The target was large ribosomal subunit protein bL12 from Blochmanniella pennsylvanica.

Target sequence: MSLTKEQILDAISNMSVMDIVRLTSMMEEKFGVSTASLTTVEPDTSEAIVEEQTEFNVFLTAIGNNKIPVIKTVRSITGLGLKEAKELVESAPVILKESINKDDAETLKKTLETVGASVEIK

Starting antibody Fv: VH: QVQLVQSGAEVKKPGASVKVSCKASGYYFKFSDINWVRQAPRQGLEWMGMIDPSRDTTRYAQKFKDRVTMTRDTSTSTVYMELSSLRSEDTAVYYCARLFGSTILPRVDYWGQGTLVTVSS VL: DIVMTQTPLSLSVTPGQPASISCRSSESLEANNGRSLLYWYLHKPGQPPQLLIYLASRRFSGVPDRFSGSGSGTDFTLKISRVEAEDVGVYYCMQTRFFPYTFGGGTKVEIK

The predicted pose of the binder on its target:
């Protein structure tokens, strides 16, 4: 059974806002078109447009030796209060940010590694 | 502390455009999306769209798609919302608001103070 | 668009008494990860909206514990265990599961 346009829309409608925004950006870059044309799905002929990953996820994989500097840095990046930032950091390995560009992902990674955290970009 | 500071009130004539700014501080600007929400007199809240300042991508409510443009300036940590072809029914208070988008704690948590735009002849 | 229906439209509450506000959505707000993308705001005149409850039941930082949220799927409730004078305003539910984001029509809470 092949997927219809309505079935694809139903699947997308179940995604979170962040997931939809990420999907939209991936499609824009892959097809070289605006998000306004998502409902007029074209056959995929864009095999040569994008082989490079353009959206990245930043994972805090380990806290390192000094938890307090990591929490302070996460507070500065996210704007979270102390309790929430501590809870997030102590949940490592944990995703910190989804669907950002490579340069921004590298900036977050550098910032956190400076204070001793382990960070992966995928 | 997260803070969103908006530009001041504006009075416009029908057919003109307005551009409202929203300067963010207290977090890494590119970490979070910014939404725009308005409230017309004696009415509820209405979502207009959002911008991802990292990728410079936008999504607009269909109602506004042909008239709204959202942009950002990463060097000043500022987003802009421009609404064109103004009508009297566009008279409203316009808010910017931050979407904290962690998969653990997604929420629209901090709002700007609001910008009154009055459209009258 | 997802329709968010709040009841009642207004409440007049004696100080210290409880209040309960219902929000119903035209579609389930449960995301794939099991979380309900439903939020409650208080909007006082002359101020921006304030986040009270996120993800249906989680209290935002600084929000008094007399506020609580519950519900899942399409049916959600905000409760105020003891209404105080500072709680006066218009309460809105909001969903972020589907574009466009939509708000309920509001519930005005007054002290009698």
């Amino acid at each position: 059974m092949s997927l219809t346009k309505e079935q694809i829309l139903d699947a997308i409608s179940n995604m979170s806002v962040m997931d939809i925004v990420r999907l939209t950006s991936m499609m824009e870059e892959k097809f070289g078109v605006s998000t306004a044309s998502l409902t007029t799905v074209e056959p995929d002929t864009s095999e040569a447009i994008v082989e490079e990953q353009t959206e990245f996820n930043v994972f805090l994989t380990a806290i390192g030796n000094n938890k307090i500097p990591v929490i302070k840095t996460v507070r500065s990046i996210t704007g979270l209060g102390l309790k929430e930032a501590k809870e997030l950091v102590e949940s490592a390995p944990v995703i910190l940010k989804e669907s950002i560009n490579k340069d921004d992902a590298e900036t977050l990674k550098k910032t956190l590694e400076t204070v001793g955290a382990s960070v992966e970009i995928k | 502390q997260v803070q969103l500071v908006q530009s001041g009130a504006e009075v416009k004539k029908p057919g003109a455009s307005v551009k409202v700014s929203c300067k963010a501080s207290g977090y890494y600007f590119k970490f979070s999306d910014i939404n725009w929400v308005r409230q017309a007199p004696r009415q509820g809240l209405e979502w207009m769209g959002m911008i991802d300042p990292s990728r410079d991508t936008t999504r607009y409510a269909q109602k506004f798609k042909d008239r709204v443009t959202m942009t950002r300036d990463t060097s000043t940590s500022t987003v802009y919302m421009e609404l064109s072809s103004l009508r009297s029914e566009d008279t409203a208070v316009y808010y910017c608001a931050r979407l904290f988008g962690s998969t653990i704690l997604p929420r629209v948590d901090y709002w700007g103070q609001g910008t009154l735009v009055t459209v009258s002849s | 668009d997802i329709v968010m229906t709040q009841t009642p439209l207004s409440l007049s509450v004696t100080p210290g008494q409880p209040a309960s506000i219902s929000c119903r959505s035209s579609e389930s707000l449960e995301a794939n990860n099991g979380r309900s993308l439903l939020y409650w705001y208080l909007h006082k005149p002359g101020q921006p909206p304030q986040l009270l409850i996120y993800l249906a039941s989680r209290r935002f930082s600084g929000v008094p514990d007399r506020f609580s949220g519950s519900g899942s799927g399409t049916d959600f409730t905000l409760k105020i265990s003891r209404v105080e004078a500072e709680d006066v305003g218009v309460y809105y539910c909001m969903q972020t599961r589907f574009f466009p984001y939509t708000f309920g029509g509001g519930t005005k809470v007054e002290i009698k």

All structures and binding outcomes here were computed, and none was checked by experiment.

The first candidate combined H:F31S, L:N32R and L:L37T (H: and L: mark the heavy and light chains, each numbered sequentially; target residues have no prefix). H:F31 had packed against I77, T78, L96, K97 and L108, its backbone hydrogen-bonding to K97, while neither light-chain residue had a steady contact. These edits yielded a far looser predicted binder. No reliable pose emerged, plausibly because serine could not cover the largely nonpolar patch under the ring, although that edit was not isolated.

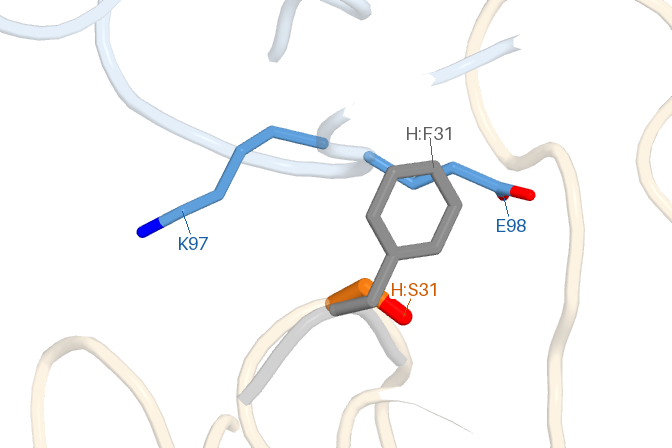
H:F31S near K97 and E98, with the old binder overlaid on the new pose (old side chain gray, new orange, target residues blue). Only one of the repeated predictions is pictured each time, with dashes for its possible hydrogen bonds; the description keeps to bonds found in a majority of the models.

The next candidate carried H:S54T, H:T57S and H:R107H. H:S54 had touched I100 and hydrogen-bonded to N101 and D104, H:T57 had no steady partner, and H:R107 had formed a salt bridge with E84. The variant was predicted to associate about as readily as the starting design. Those hydrogen bonds and the bridge disappeared, but new bonds to K97 and G79 in a shifted pose may have compensated.

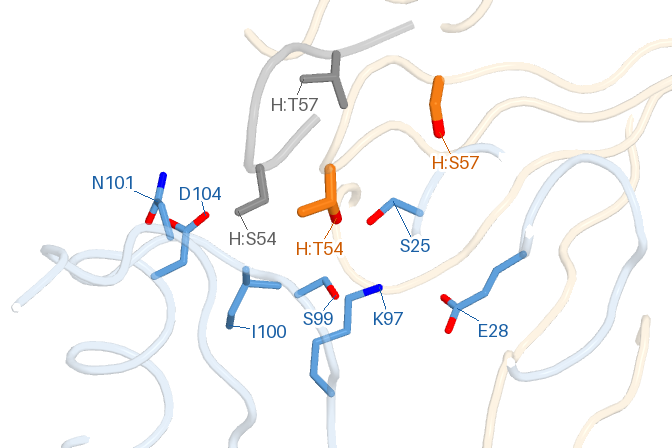
H:S54T and H:T57S, with target residues including I100, N101 and D104.

H:Y28F came alone. This CDR-H1 tyrosine had rested on I77 and L108, paired backbones with I77 and hydrogen-bonded to D104. The modelled hold on the target was far stronger, making this the best design so far. Phenylalanine kept the I77 and L108 contacts and packed against D104, while the pose shifted and L:F98 reached G32. The hydroxyl was apparently dispensable, and the gain may have come from how the binder resettled.

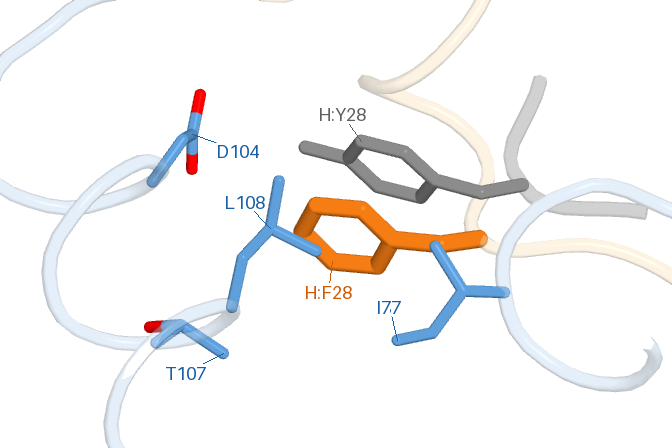
H:Y28F with I77, D104, T107 and L108.

On that background came H:K30G, H:F100L and H:T103R. H:K30 had formed a salt bridge with D104, H:F100 had lain against T78 and L80, and H:T103 against E98. With these edits, the binder was predicted to outbind the best design so far, and all were carried forward. H:G30 and H:L100 only grazed the target, but the pose moved, H:F28 reached T107, and H:R103 formed a salt bridge with E98. That charge pair may have helped, though no edit could be credited alone.

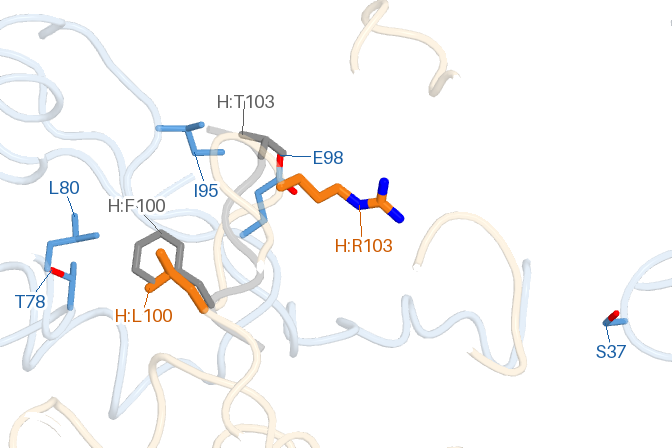
H:T103R and H:F100L with S37, T78, L80, I95 and E98.

Another candidate joined H:L99F, H:S102T and L:S36N. Of the old residues, only H:S102 had reached the target, brushing L96. The model left affinity about where it was, and the edits were dropped. H:T102 brushed E98, and H:F31 regained a backbone bond to K97 that the previous edits had removed. The edited side chains probably lay too far out to matter much.

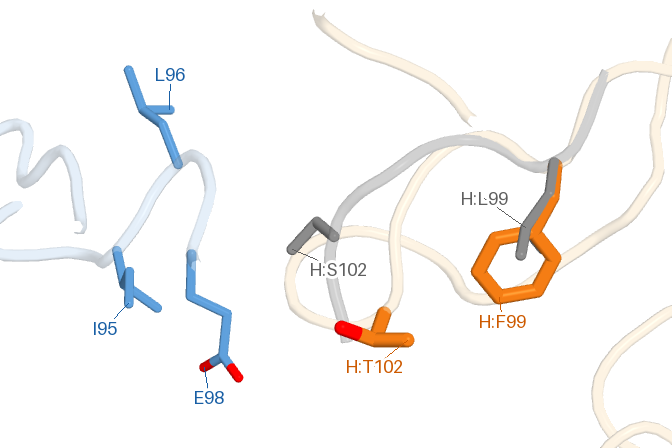
H:S102T and H:L99F with I95, L96 and E98.

H:G30K, H:L99F and L:F98H followed. H:G30 had lightly touched K97, I100 and D104, and the others had no steady contact. Predicted recognition of the target was essentially unaffected. Lysine restored the salt bridge to D104, but H:F28 lost its packing on D104 and T107, suggesting an even trade.

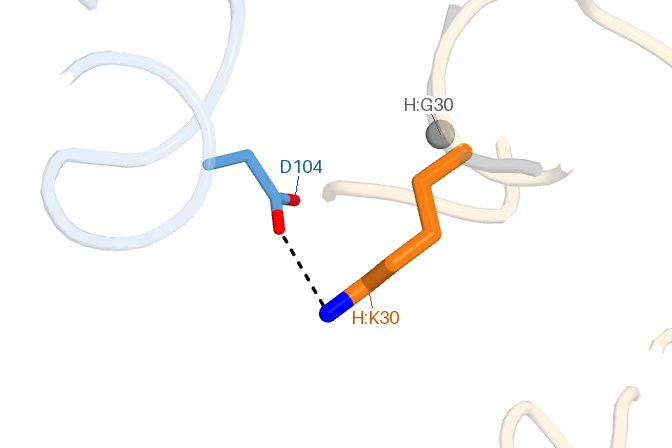
H:G30K with D104.

Next came H:G26I, H:R98F and H:L105F. H:G26 had skimmed S76 and G79, H:R98 had hydrogen-bonded to the T78 backbone, and H:L105 had leaned on L80. Together the edits gave a far looser binder in the model. With no dependable pose, contacts could not explain why. Phenylalanine's side chain cannot replace arginine's hydrogen bond, and the added bulk elsewhere may have crowded the loops.

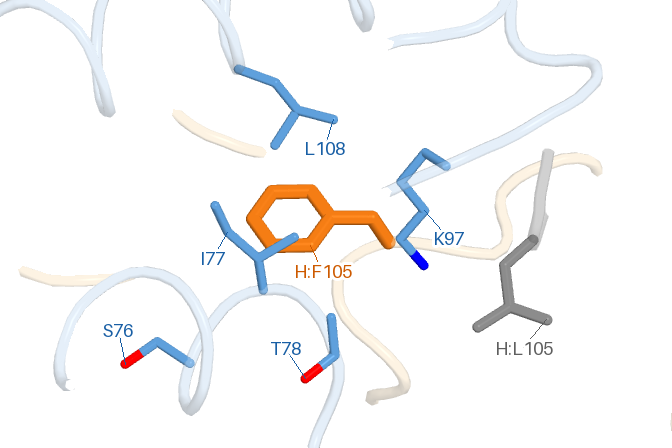
H:L105F with S76, I77, T78, K97 and L108, the old binder overlaid on the new pose.

H:G26D, H:F31H and H:R55Y changed the glycine beside S76 and G79, the ring on I77, T78, L96 and K97, and an arginine that had bridged to E55 and touched S99 and I100. This variant was expected to associate far less readily than the best design so far. Its pose was also uncertain. A more polar ring at H:31 and a lost positive charge at H:55 were both plausible causes.

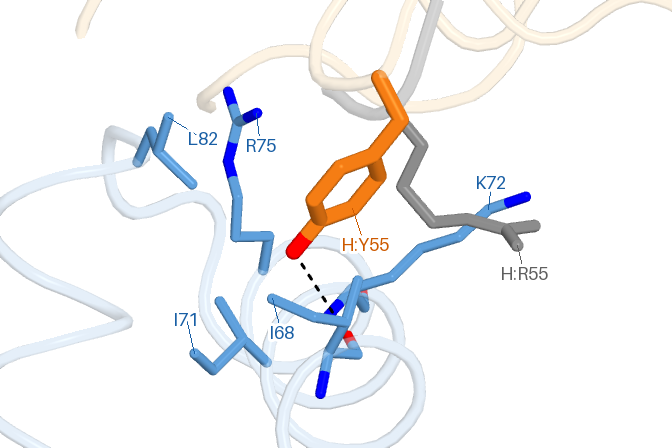
H:R55Y with I68, I71, K72, R75 and L82, the old binder overlaid on the new pose.

H:G30K and L:F98H returned, now with H:S102I. The glycine had grazed K97, I100 and D104, the serine L96, and L:F98 nothing steadily. The computed hold was about unchanged. H:K30 again paired with D104, and H:I102 settled against T78 and L88. Losses elsewhere, including the hydrogen bond from L:Y54 to E84, may have cancelled these gains.

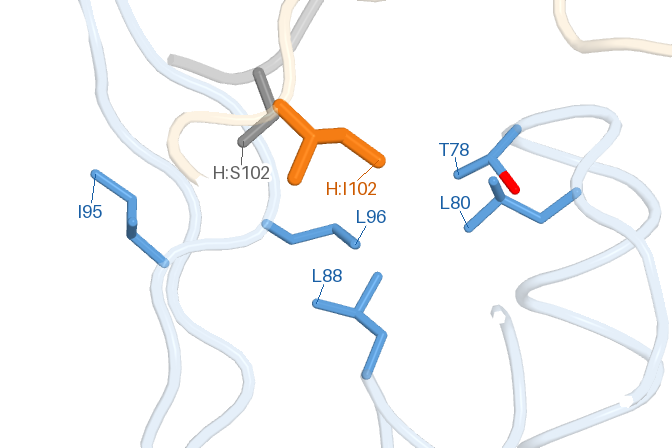
H:S102I with T78, L80, L88, I95 and L96.

H:L99F and H:S102T were then combined with L:N33D. Again, only H:S102 had touched the target, lightly at L96. The binder was predicted to slightly outbind the best design so far, and the edits were kept. H:T102 still only brushed L96, the other two made no steady contact, and H:F31 recovered its bond to K97. That bond had also returned in the L:S36N candidate without benefit, so the contacts did not explain this small gain.

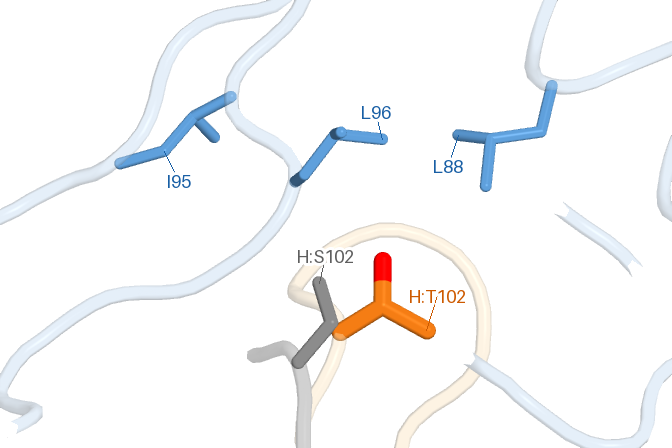
H:S102T with L88, I95 and L96.

H:R98H, on its own, replaced the CDR-H3 arginine that had hydrogen-bonded to the T78 backbone. The model put affinity far lower than before. Histidine scarcely reached T78, and the salt bridge between H:R103 and E98 also vanished, though H:I104 and H:L105 gained packing. Arginine's long reach to the backbone probably helped position the loop.

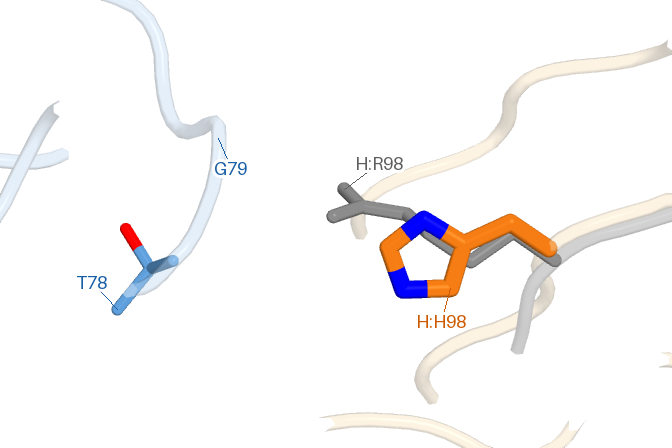
H:R98H with T78 and G79.

The following candidate carried H:G30S, H:T102I and H:L105A. H:G30 had sat loosely by K97, I100 and D104, H:T102 by L96, and H:L105 had packed against L80 and E84. Modelled recognition stayed about the same. H:S30 hydrogen-bonded to D104, and H:A105 lost contact. H:I102 took up packing on L80, perhaps standing in for the missing leucine.

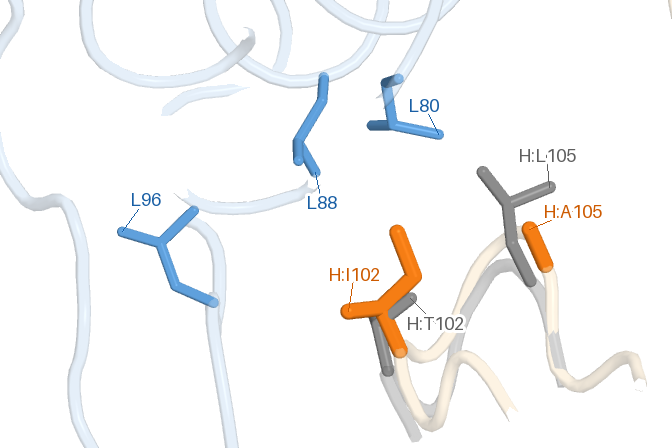
H:T102I and H:L105A with L80, L88 and L96, the old binder overlaid on the new pose.

H:F31Y, H:R55Q and H:R107S altered the ring on the I77, L96 and L108 patch and the arginines paired with E55 and E84. They yielded a far looser predicted binder. Tyrosine hydrogen-bonded to the L96 backbone but no longer packed on L96 or L108. Glutamine bonded to the backbones of T54, S99 and I100, and serine had no steady partner. The new hydrogen bonds seemingly could not repay the lost packing and salt bridges.

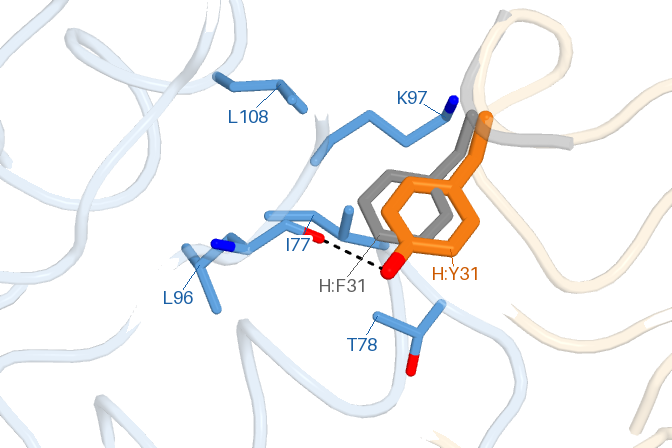
H:F31Y with I77, T78, L96, K97 and L108.

Then came H:Y27I, H:R103K and H:I104M. H:Y27 had rested on T78, H:R103 had touched I95 while bridging to E98, and H:I104 had met L88. The variant was predicted to associate less readily than the best design so far. H:I27 only skimmed S76 through G79, lysine kept the bridge but lost I95, and methionine still met L88. Reduced packing at T78 or I95 was a likely cause.

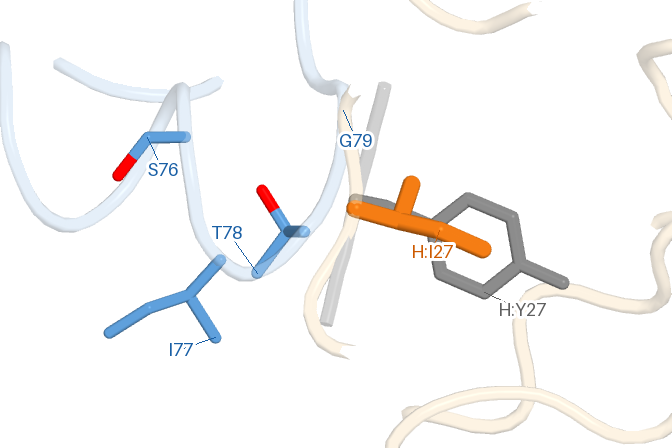
H:Y27I with S76, I77, T78 and G79.

H:S54M, H:R103T and H:L105Y replaced the serine bonded to N101 and D104, the arginine paired with E98, and the leucine on L80 and E84. The modelled hold was far weaker. In a shifted pose, methionine packed on I100 and D104 without serine's hydrogen bonds, and threonine gave up the salt bridge. Tyrosine's new bonds to E87 and the E84 backbone apparently did not make up the difference.

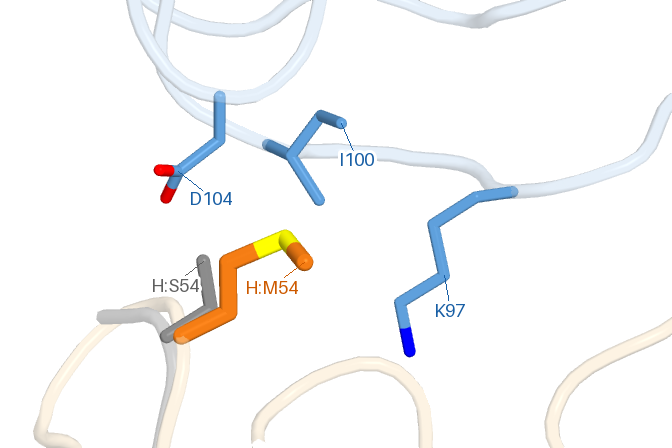
H:S54M with K97, I100 and D104, the old binder overlaid on the new pose.

H:F28T, H:R55K and L:D33N were tried together. H:F28 had spanned I77, D104, T107 and L108, H:R55 had engaged E55, S99 and I100, and L:D33 had no steady contact. The binder was predicted to fall far short of the best design so far. Threonine retained only the I77 contacts, whereas lysine kept the E55 bridge but lost I100. Removing the ring's broad packing was the likeliest cause, though it was not tested alone.

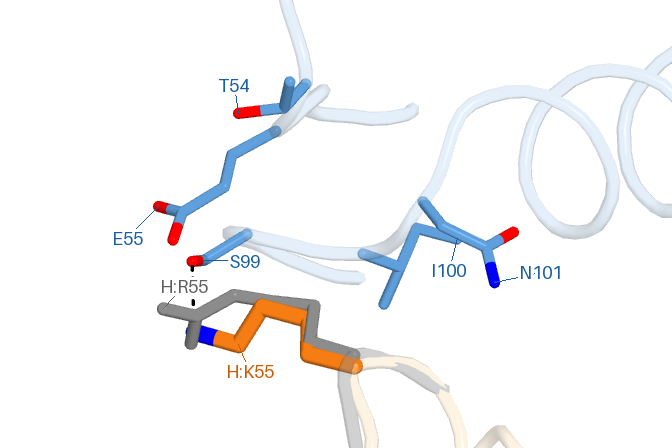
H:R55K with T54, E55, S99, I100 and N101.

A further candidate combined H:F28Y, H:R107L and L:S36K. H:F28 had covered I77, D104, T107 and L108, H:R107 had paired with E84, and L:S36 had no steady partner. Predicted affinity stayed about where it was. Tyrosine kept the packing and hydrogen-bonded to D104, leucine lost the bridge, and H:T102 gained contacts with L88 and L96. Phenylalanine's earlier advantage therefore seemed to depend on context, or was masked by the accompanying edits.

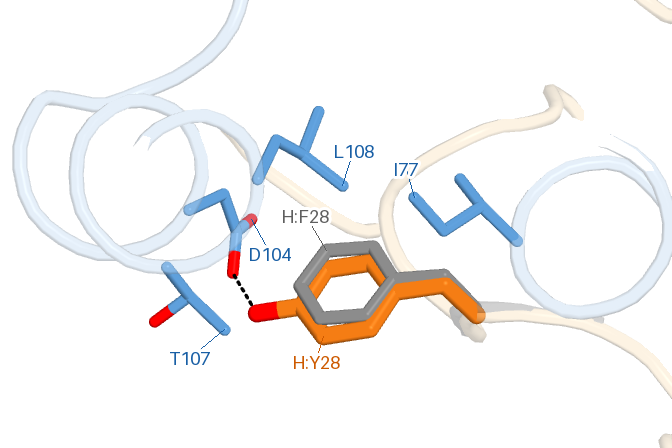
H:F28Y with I77, D104, T107 and L108.

The best design overall carried H:Y28F, H:K30G, H:L99F, H:F100L, H:S102T, H:T103R and L:N33D. It was predicted to bind far better than the start, with a confidently modelled interface.

Final sequence: VH: QVQLVQSGAEVKKPGASVKVSCKASGYFFGFSDINWVRQAPRQGLEWMGMIDPSRDTTRYAQKFKDRVTMTRDTSTSTVYMELSSLRSEDTAVYYCARFLGTRILPRVDYWGQGTLVTVSS VL: DIVMTQTPLSLSVTPGQPASISCRSSESLEANDGRSLLYWYLHKPGQPPQLLIYLASRRFSGVPDRFSGSGSGTDFTLKISRVEAEDVGVYYCMQTRFFPYTFGGGTKVEIK

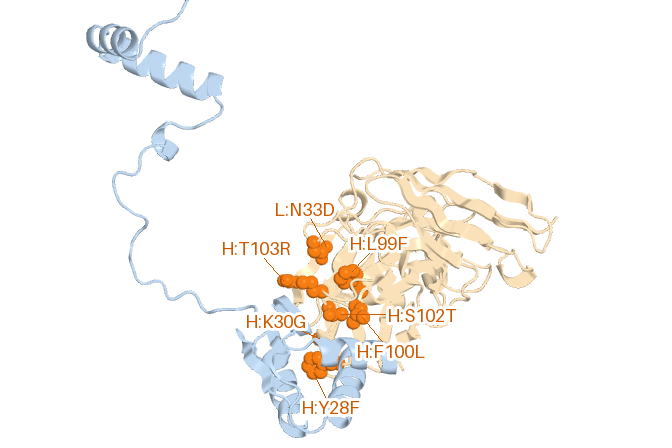
The final complex, with the target pale blue, the binder pale orange and side chains that differ from the start as orange spheres.

The predictions favored an interface carried by the heavy chain, with aromatic rings at H:28 and H:31 over the patch around I77 and L108. Phenylalanine served best at both, although tyrosine was tolerated at H:28 in one combination. They also favored arginine at H:98 to reach the T78 backbone, a small hydroxyl side chain at H:54 beside N101 and D104, and arginines at H:55 and H:103 facing E55 and E98. H:Y27 on T78 and aliphatic CDR-H3 side chains on L80 and L88 completed the packing. Only H:Y28F and H:R98H were tested alone, so the other preferences were less certain.

Positions H:30 and H:102 accepted several side chains, and the H:R107 bridge to E84 could be lost when other contacts formed. The changes to avoid, by these predictions, were shrinking either central ring, making H:31 more polar, replacing H:R98, enlarging H:54 to methionine, and removing the positive charges opposite E55 and E98.